# Editing a minibinder against an ArsR family regulator

The target, an ArsR family transcriptional regulator from an Omnitrophica bacterium: MVDTLSLTKSKIRRALLRLFFANPSQKYYLRELERKLGYSAGNIRRELLRLKEDELFTTQKTANLLYYSLNSSHPLFEELKSIVSKTTQDDRSLKKALSSVLLKKHG

The starting binder, 64 residues long: SREALRQFKEVMREMREVAGGRNPAIFAFPDDAYDVLGEEGRKELVAIARRMLKKLEAIKAAQQ

A model of the two together, with the target as the first chain:
Amino acid sequence: MVDTLSLTKSKIRRALLRLFFANPSQKYYLRELERKLGYSAGNIRRELLRLKEDELFTTQKTANLLYYSLNSSHPLFEELKSIVSKTTQDDRSLKKALSSVLLKKHG
Amino acid sequence: SREALRQFKEVMREMREVAGGRNPAIFAFPDDAYDVLGEEGRKELVAIARRMLKKLEAIKAAQQ
Repeated sequence: MVDTLSLTKSKIRRALLRLFFANPSQKYYLRELERKLGYSAGNIRRELLRLKEDELFTTQKTANLLYYSLNSSHPLFEELKSIVSKTTQDDRSLKKALSSVLLKKHG
Repeated sequence: SREALRQFKEVMREMREVAGGRNPAIFAFPDDAYDVLGEEGRKELVAIARRMLKKLEAIKAAQQ
């Protein structure tokens, strides 16, 4: 149970960063994120609050909805953006499968 | 390579020391990225993490 929750937190964190850095000027409220990412709202909220505590996210209340958006003034913004960009480029399943299976069998 | 892993672990250890024993959620993403990146991507990640460390050290010094 604890290990499952830890893996879920890691997946949620990666999904949030990929969504927000692909749309850096967009804001989303929690139910939108639940629909887009497919994780429970409670787990998403917990990760968002951790990232807000790290000042990577800001919140804005509009029409009784709490919106989250990236803090583009974060001192590490460009570094985190670079990490997200590199993992998106290297996360192709075909490249990973080919390098781990075909090259290992021939080498 | 083994050297890239050693360098990555060292820079992440230093970042956590600058954070004062806290475990910011943003530090976990370089850890996750290391596992999915190829060898060249891992070398670039070490360079990115070193830039993060330098910025964190500067921020901490400015808060004195």

The target's site is mostly helical. Nonpolar L17, L56, L76, L80, I83 and V84 lie among charged R13, R14, R50, D54, E79 and K86, and the binder meets them mainly with its second and third helices. All structures and binding effects here are predictions, not measurements, and may be mistaken.

Each variant edits the incumbent, the best design so far. Edits always refer to the binder.

## F29D, A33Y and R51M

What do these edits do to the starting design? The variant is expected to be a much weaker binder, and it cannot be placed reliably. F29, in helix 2, had rested against the target's L17, I83 and V84, while A33 and R51 were marginal. Putting a charged aspartate against that nonpolar patch is the likeliest cause, though it is not tested alone.

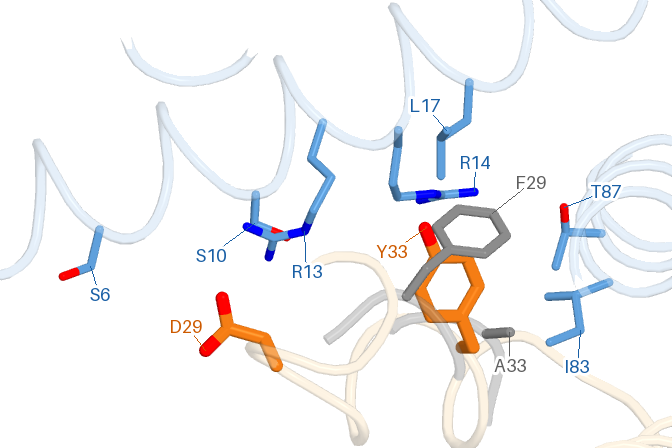
F29D and A33Y on the earlier pose near target L17, I83 and T87, with old side chains gray, new ones orange and target residues blue. Dashes in these pictures mark polar contacts in a single prediction; some don't hold up in repeat predictions, and the text doesn't count them.

## P24Y and L45K

How does this pair fare? It comes out far behind in the prediction, with no dependable binding geometry. P24 only grazed the target's D54, but L45, in helix 3, lay against the target's I83. Lysine may bring charge where a hydrocarbon is needed, although the tyrosine could also contribute.

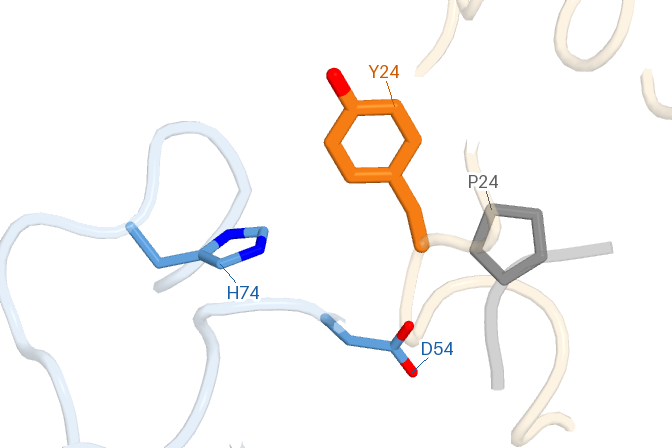
P24Y with target D54 and H74.

## A25V and I26K

What follows from editing these neighbors in helix 2? They are predicted to diminish binding sharply. Both original residues made backbone hydrogen bonds to the target's D54, and I26 also nestled against its L56 and L80. Now the binder shifts: V25 merely brushes target L76, K26 has no lasting partner, and F29 leaves target L17 and V84. Lysine probably suits the leucine patch poorly, and branched valine may crowd the backbone bonds.

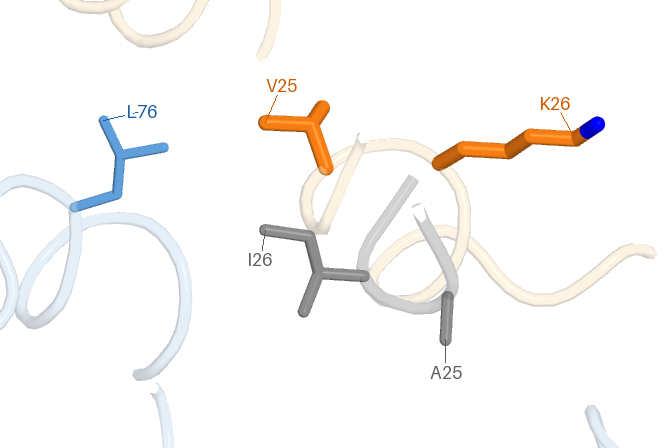
A25V and I26K near target L76, with the old binder laid onto the new pose.

## A28K, L37R and I48G

Do these edits help or hurt? They are expected to hurt badly, leaving the binder's placement uncertain. A28 had touched the target's R13, the loop residue L37 its K86 and T87, and I48 its E79, I83 and K86. Glycine removes the side chain and tends to destabilize helices, while arginine puts positive charge near target K86. Either could matter.

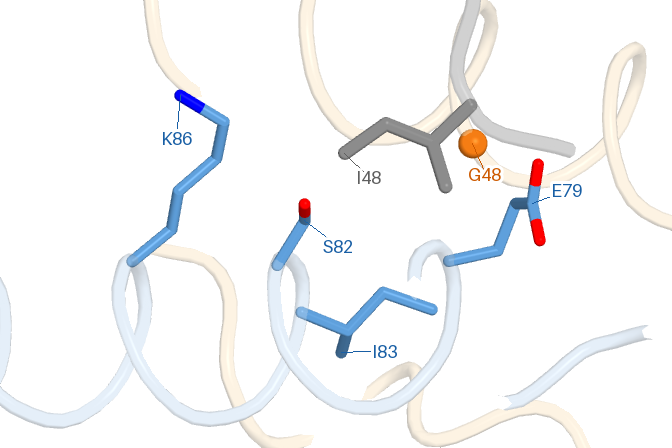
I48G on the earlier pose, with target E79, S82, I83 and K86.

## I26D, F29D and I59V

Where does this variant land? Far behind the incumbent in the prediction, without a trustworthy pose. Aspartates replace the helix 2 residues that covered the target's L17, L56, L80, I83 and V84, and D26 could also repel target D54. That seems more consequential than shortening I59, which met only target P75.

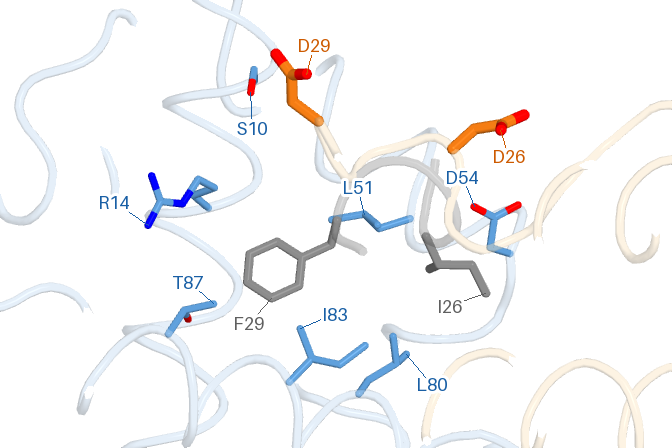
I26D and F29D on the earlier pose, with target residues including D54, L80 and I83.

## A25K, A33Q and G41W

What is the effect of these larger side chains? Together they are predicted to be very harmful, and no reliable complex emerges. A25 had sat against the target's R50, A33 skimmed its I83 and T87, and G41 had no regular partner. Tryptophan might disrupt the binder's own packing in helix 3, but the contacts do not identify a cause.

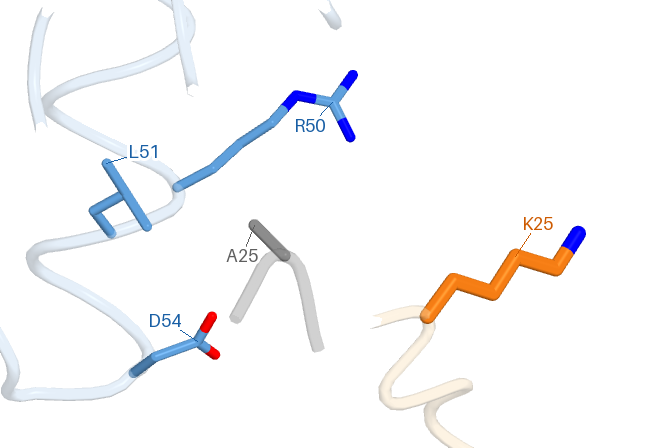
A25K on the earlier pose, with target R50, L51 and D54.

## P24Y and L56M

How does P24Y do with a different companion? The variant is expected to be a weaker binder. Y24 reaches the target's L76, but the binder's M56 only grazes that residue, where leucine had made firm contact. V36 also loses target T87. Since the pose survives here, the tyrosine alone probably does not explain the larger loss seen with L45K.

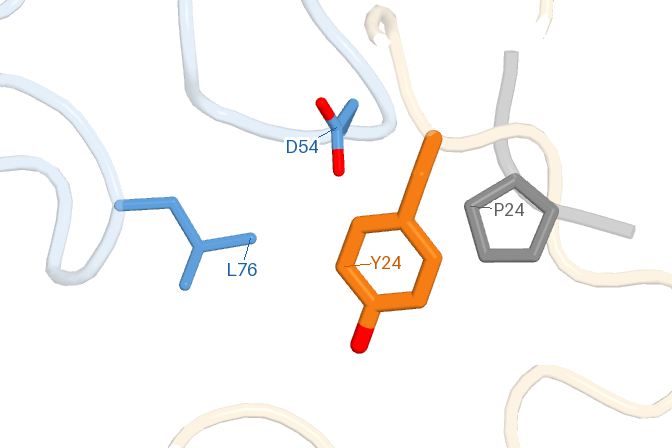
P24Y with target D54 and L76.

## A25K, E44D and I48V

What about a lysine alongside two conservative edits? The combination is predicted to diminish binding. K25 retains alanine's contacts with the target's R50 and D54, and D44 keeps the salt bridge to its K86. V48 still meets target E79 and I83 but no longer reaches K86. Thinner packing in helix 3 may be responsible, or lysine's charge beside target R50.

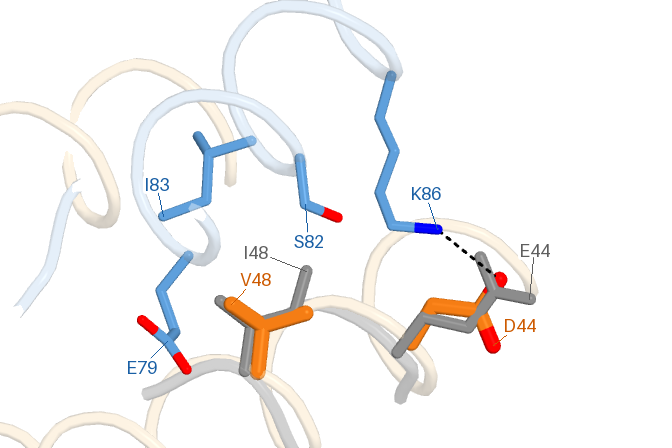
E44D and I48V with target E79, S82, I83 and K86.

## A25L, A28Q and R51Q

How do a leucine and two glutamines compare with the incumbent? They come out behind in the prediction. L25 adds contacts with the target's R13 and L51, Q28 eases away from R13, and position 51 remains marginal. The contacts do not clearly explain the loss, and touching more residues need not mean a better fit.

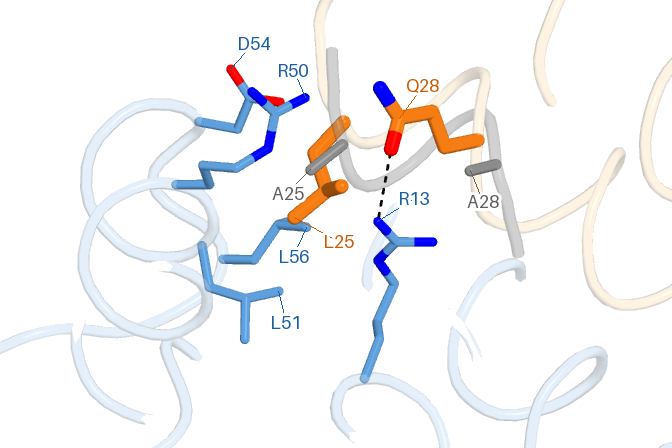
A25L and A28Q with target residues including R13, R50 and L51.

## I48V and K55S

What happens when these helix 3 side chains shrink? The edits are expected to hurt greatly, and the pose becomes uncertain. K55 had bridged to the target's E79, hydrogen-bonded to its P75 backbone and lain along its L76. Serine is too short to do all that, which may compound the reduced packing at position 48.

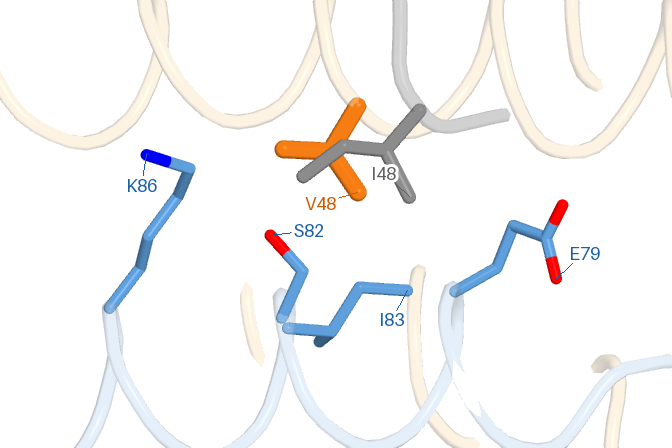
I48V with target E79, S82, I83 and K86.

## E14R and P24K

How does added positive charge fare here? It is predicted to boost binding, and this variant becomes the incumbent. K24 makes a backbone hydrogen bond to the target's D54, and N23 gains one too. Proline lacks an amide hydrogen, so replacing it plausibly lets the start of helix 2 engage the aspartate more fully, though P24Y did not make this bond.

I26 also gains target H74, V36 trades target T87 for R14, and I48 loses target K86. The binder's own R14, in helix 1, has no lasting target contact, but an indirect contribution remains possible.

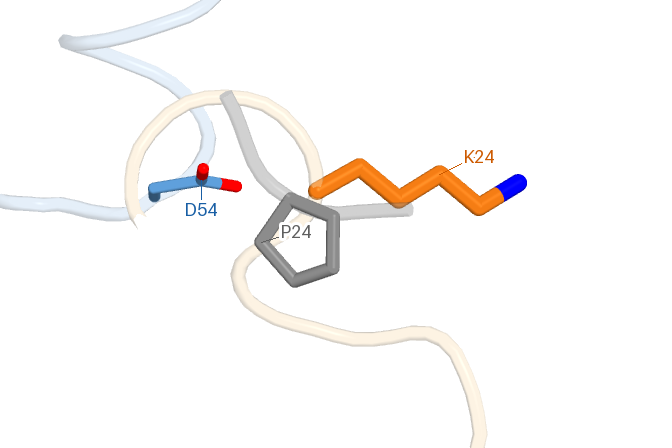
P24K with target D54.

## I26T and R51E

What do threonine and glutamate change? They are predicted to be harmless but no gain, so the incumbent stays. T26 gives up the target's L56 and H74, keeps its L80 and adds a hydrogen bond to D54. That bond may offset the lost packing. Position 51 stays at the fringe despite the charge reversal.

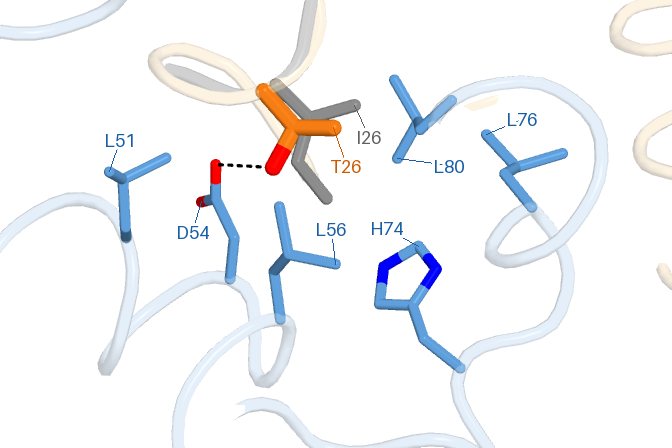
I26T with target residues including D54, L56, H74 and L80.

## A28E and R51N

Does this pair move the result? It comes out about level in the prediction and is not kept. E28 forms salt bridges with the target's R13 and R50, while N51 just brushes its E79. Exposed salt bridges often contribute little because water solvates the separate charges well, which may apply here.

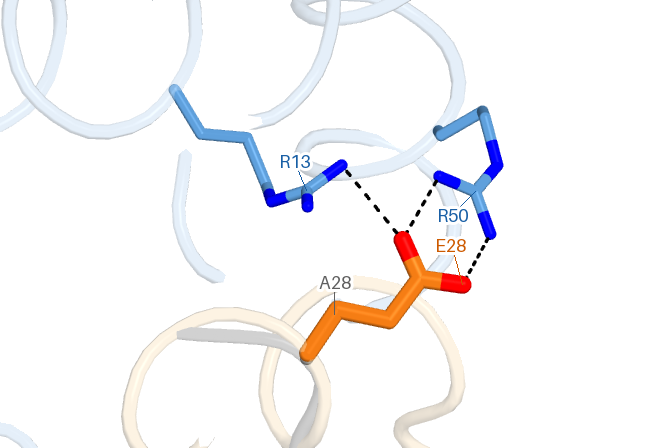
A28E with target R13 and R50.

## K9Q, N23L and P30V

What comes of these three substitutions? The variant is expected to be a stronger binder and takes over as the incumbent. L23, in a loop, trades a backbone hydrogen bond to the target's D54 for packing against it. V30 meets target I83 as proline did, and Q9 stays off the interface.

F29 gains target R13 and L80, and V36 regains T87, while I26, A28 and D32 each shed a contact. Removing proline from within helix 2 may seat F29 better, but no edit is isolated.

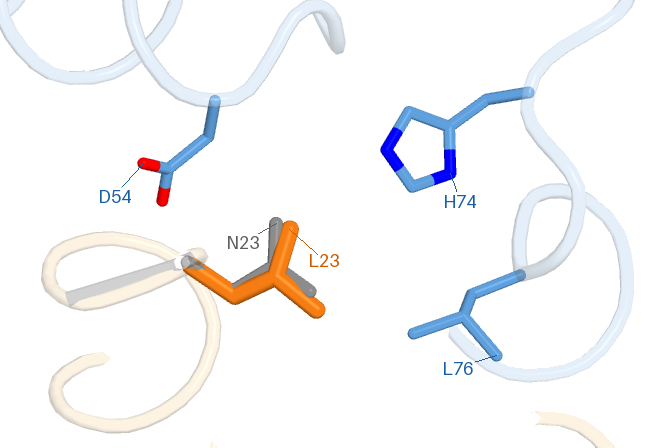
N23L with target D54, H74 and L76.

## R22K and A28K

How do two lysines affect the new incumbent? They are expected neither to help nor to hurt, and are dropped. K22 stays clear of the target, as arginine did, and K28 skims its S6 and R13. A25 gains a backbone hydrogen bond to target R13 but loses L51, while F29 loses its contact and D32 its salt bridge with R13. This edge appears tolerant of rearrangement.

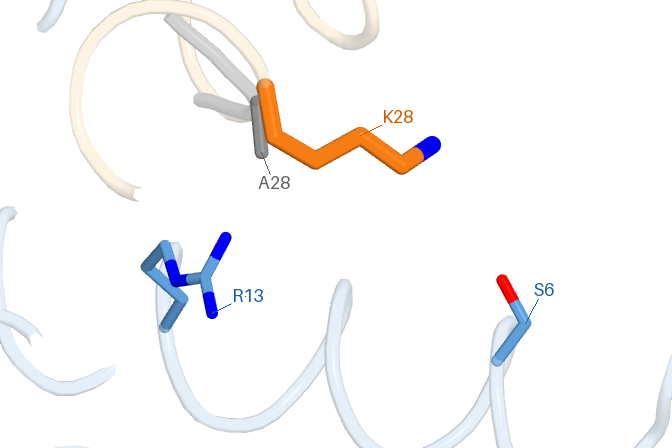
A28K with target S6 and R13.

## A33S, K55L and L56R

What does this mix of polar and nonpolar edits do? It is predicted to leave binding about unchanged, so the incumbent stands. L55 loses lysine's polar bonds but still lies against the target's L76 and E79, and R56 maintains contact with L76. S33 adds a hydrogen bond to target R14. Compared with K55S, this suggests that bulk at 55 matters more than charge, although the accompanying edits differ.

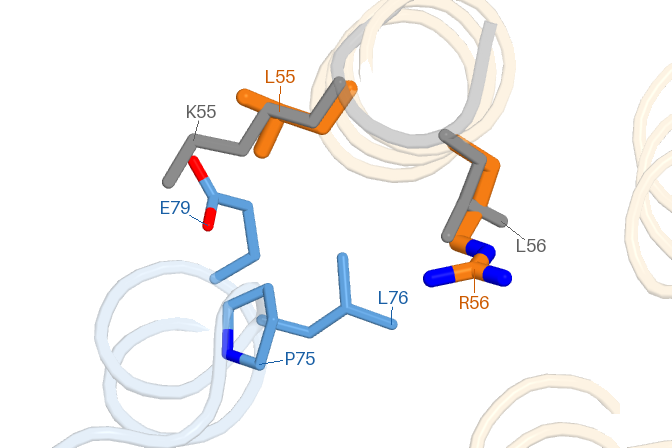
K55L and L56R with target P75, L76 and E79.

## L23N, D31E and K54P

What if asparagine returns alongside two other edits? The variant comes out roughly even in the prediction and is not adopted. N23 recovers its backbone hydrogen bond to the target's D54, and A28 and D32 regain target R13 and R14, respectively. Binder positions 31 and 54 have no lasting target contact before or after. Leucine at 23 therefore seems dispensable to the earlier gain.

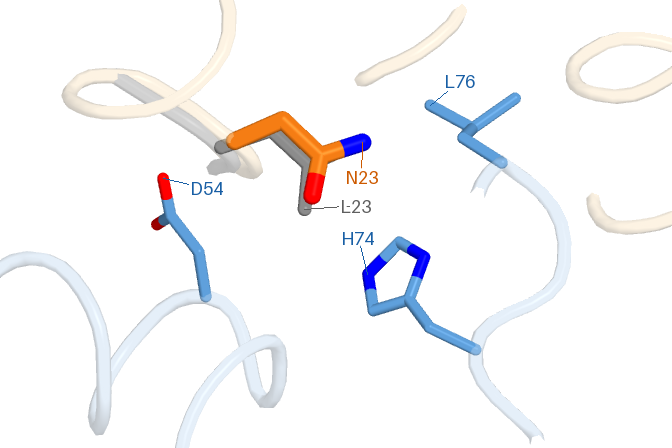
L23N with target D54, H74 and L76.

## L37I and I59L

Does exchanging leucine and isoleucine matter? The swaps are predicted to be harmless, without displacing the incumbent. I37 keeps the target's K86 and T87 but loses D90, and L59 still meets its P75. Similar size and nonpolar character seem sufficient at both ends of the interface.

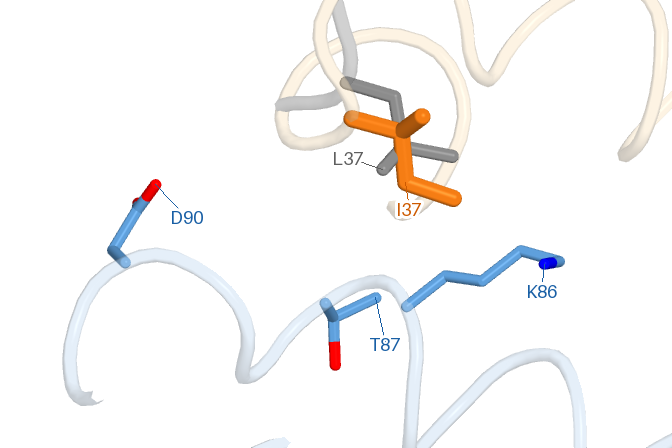
L37I with target K86, T87 and D90.

## The resulting design

The best design overall carries K9Q, E14R, N23L, P24K and P30V: SREALRQFQEVMRRMREVAGGRLKAIFAFVDDAYDVLGEEGRKELVAIARRMLKKLEAIKAAQQ

It is expected to be a much stronger binder than the starting design, and its interface is predicted with confidence.

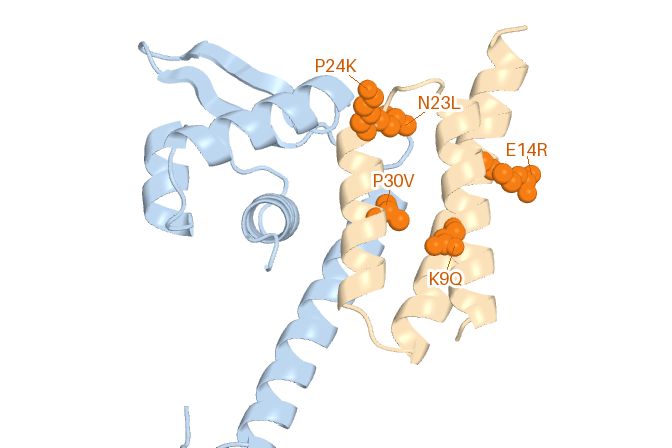
The final complex, with the target pale blue, the binder pale orange and side chains that differ from the start as orange spheres.

## What this target wants

The predictions favor a nonpolar center. Binder F29 covers the target's L17, L80, I83 and V84, while V30, L45 and I48 gather around its I83. Binder position 26 suits isoleucine, or threonine with a compensating hydrogen bond.

They also favor backbone hydrogen bonds from binder positions 24 to 26 to the target's D54, with alanine at 25. Both gains include removing a proline from helix 2, at 24 and at 30, though always alongside other edits.

Along helix 3, the favored designs keep sizable side chains at 52, 55 and 56 against the target's L76, and E44 paired with its K86. Leucine or isoleucine suits binder positions 37 and 59. Positions 28 and 51 tolerate varied residues, but new salt bridges from 28 bring no predicted gain.

The predictions argue against charge at binder positions 26, 29 and 45, larger residues at 25, smaller ones at 48, and serine at 55. Each warning rests on combined edits, so the individual costs remain uncertain.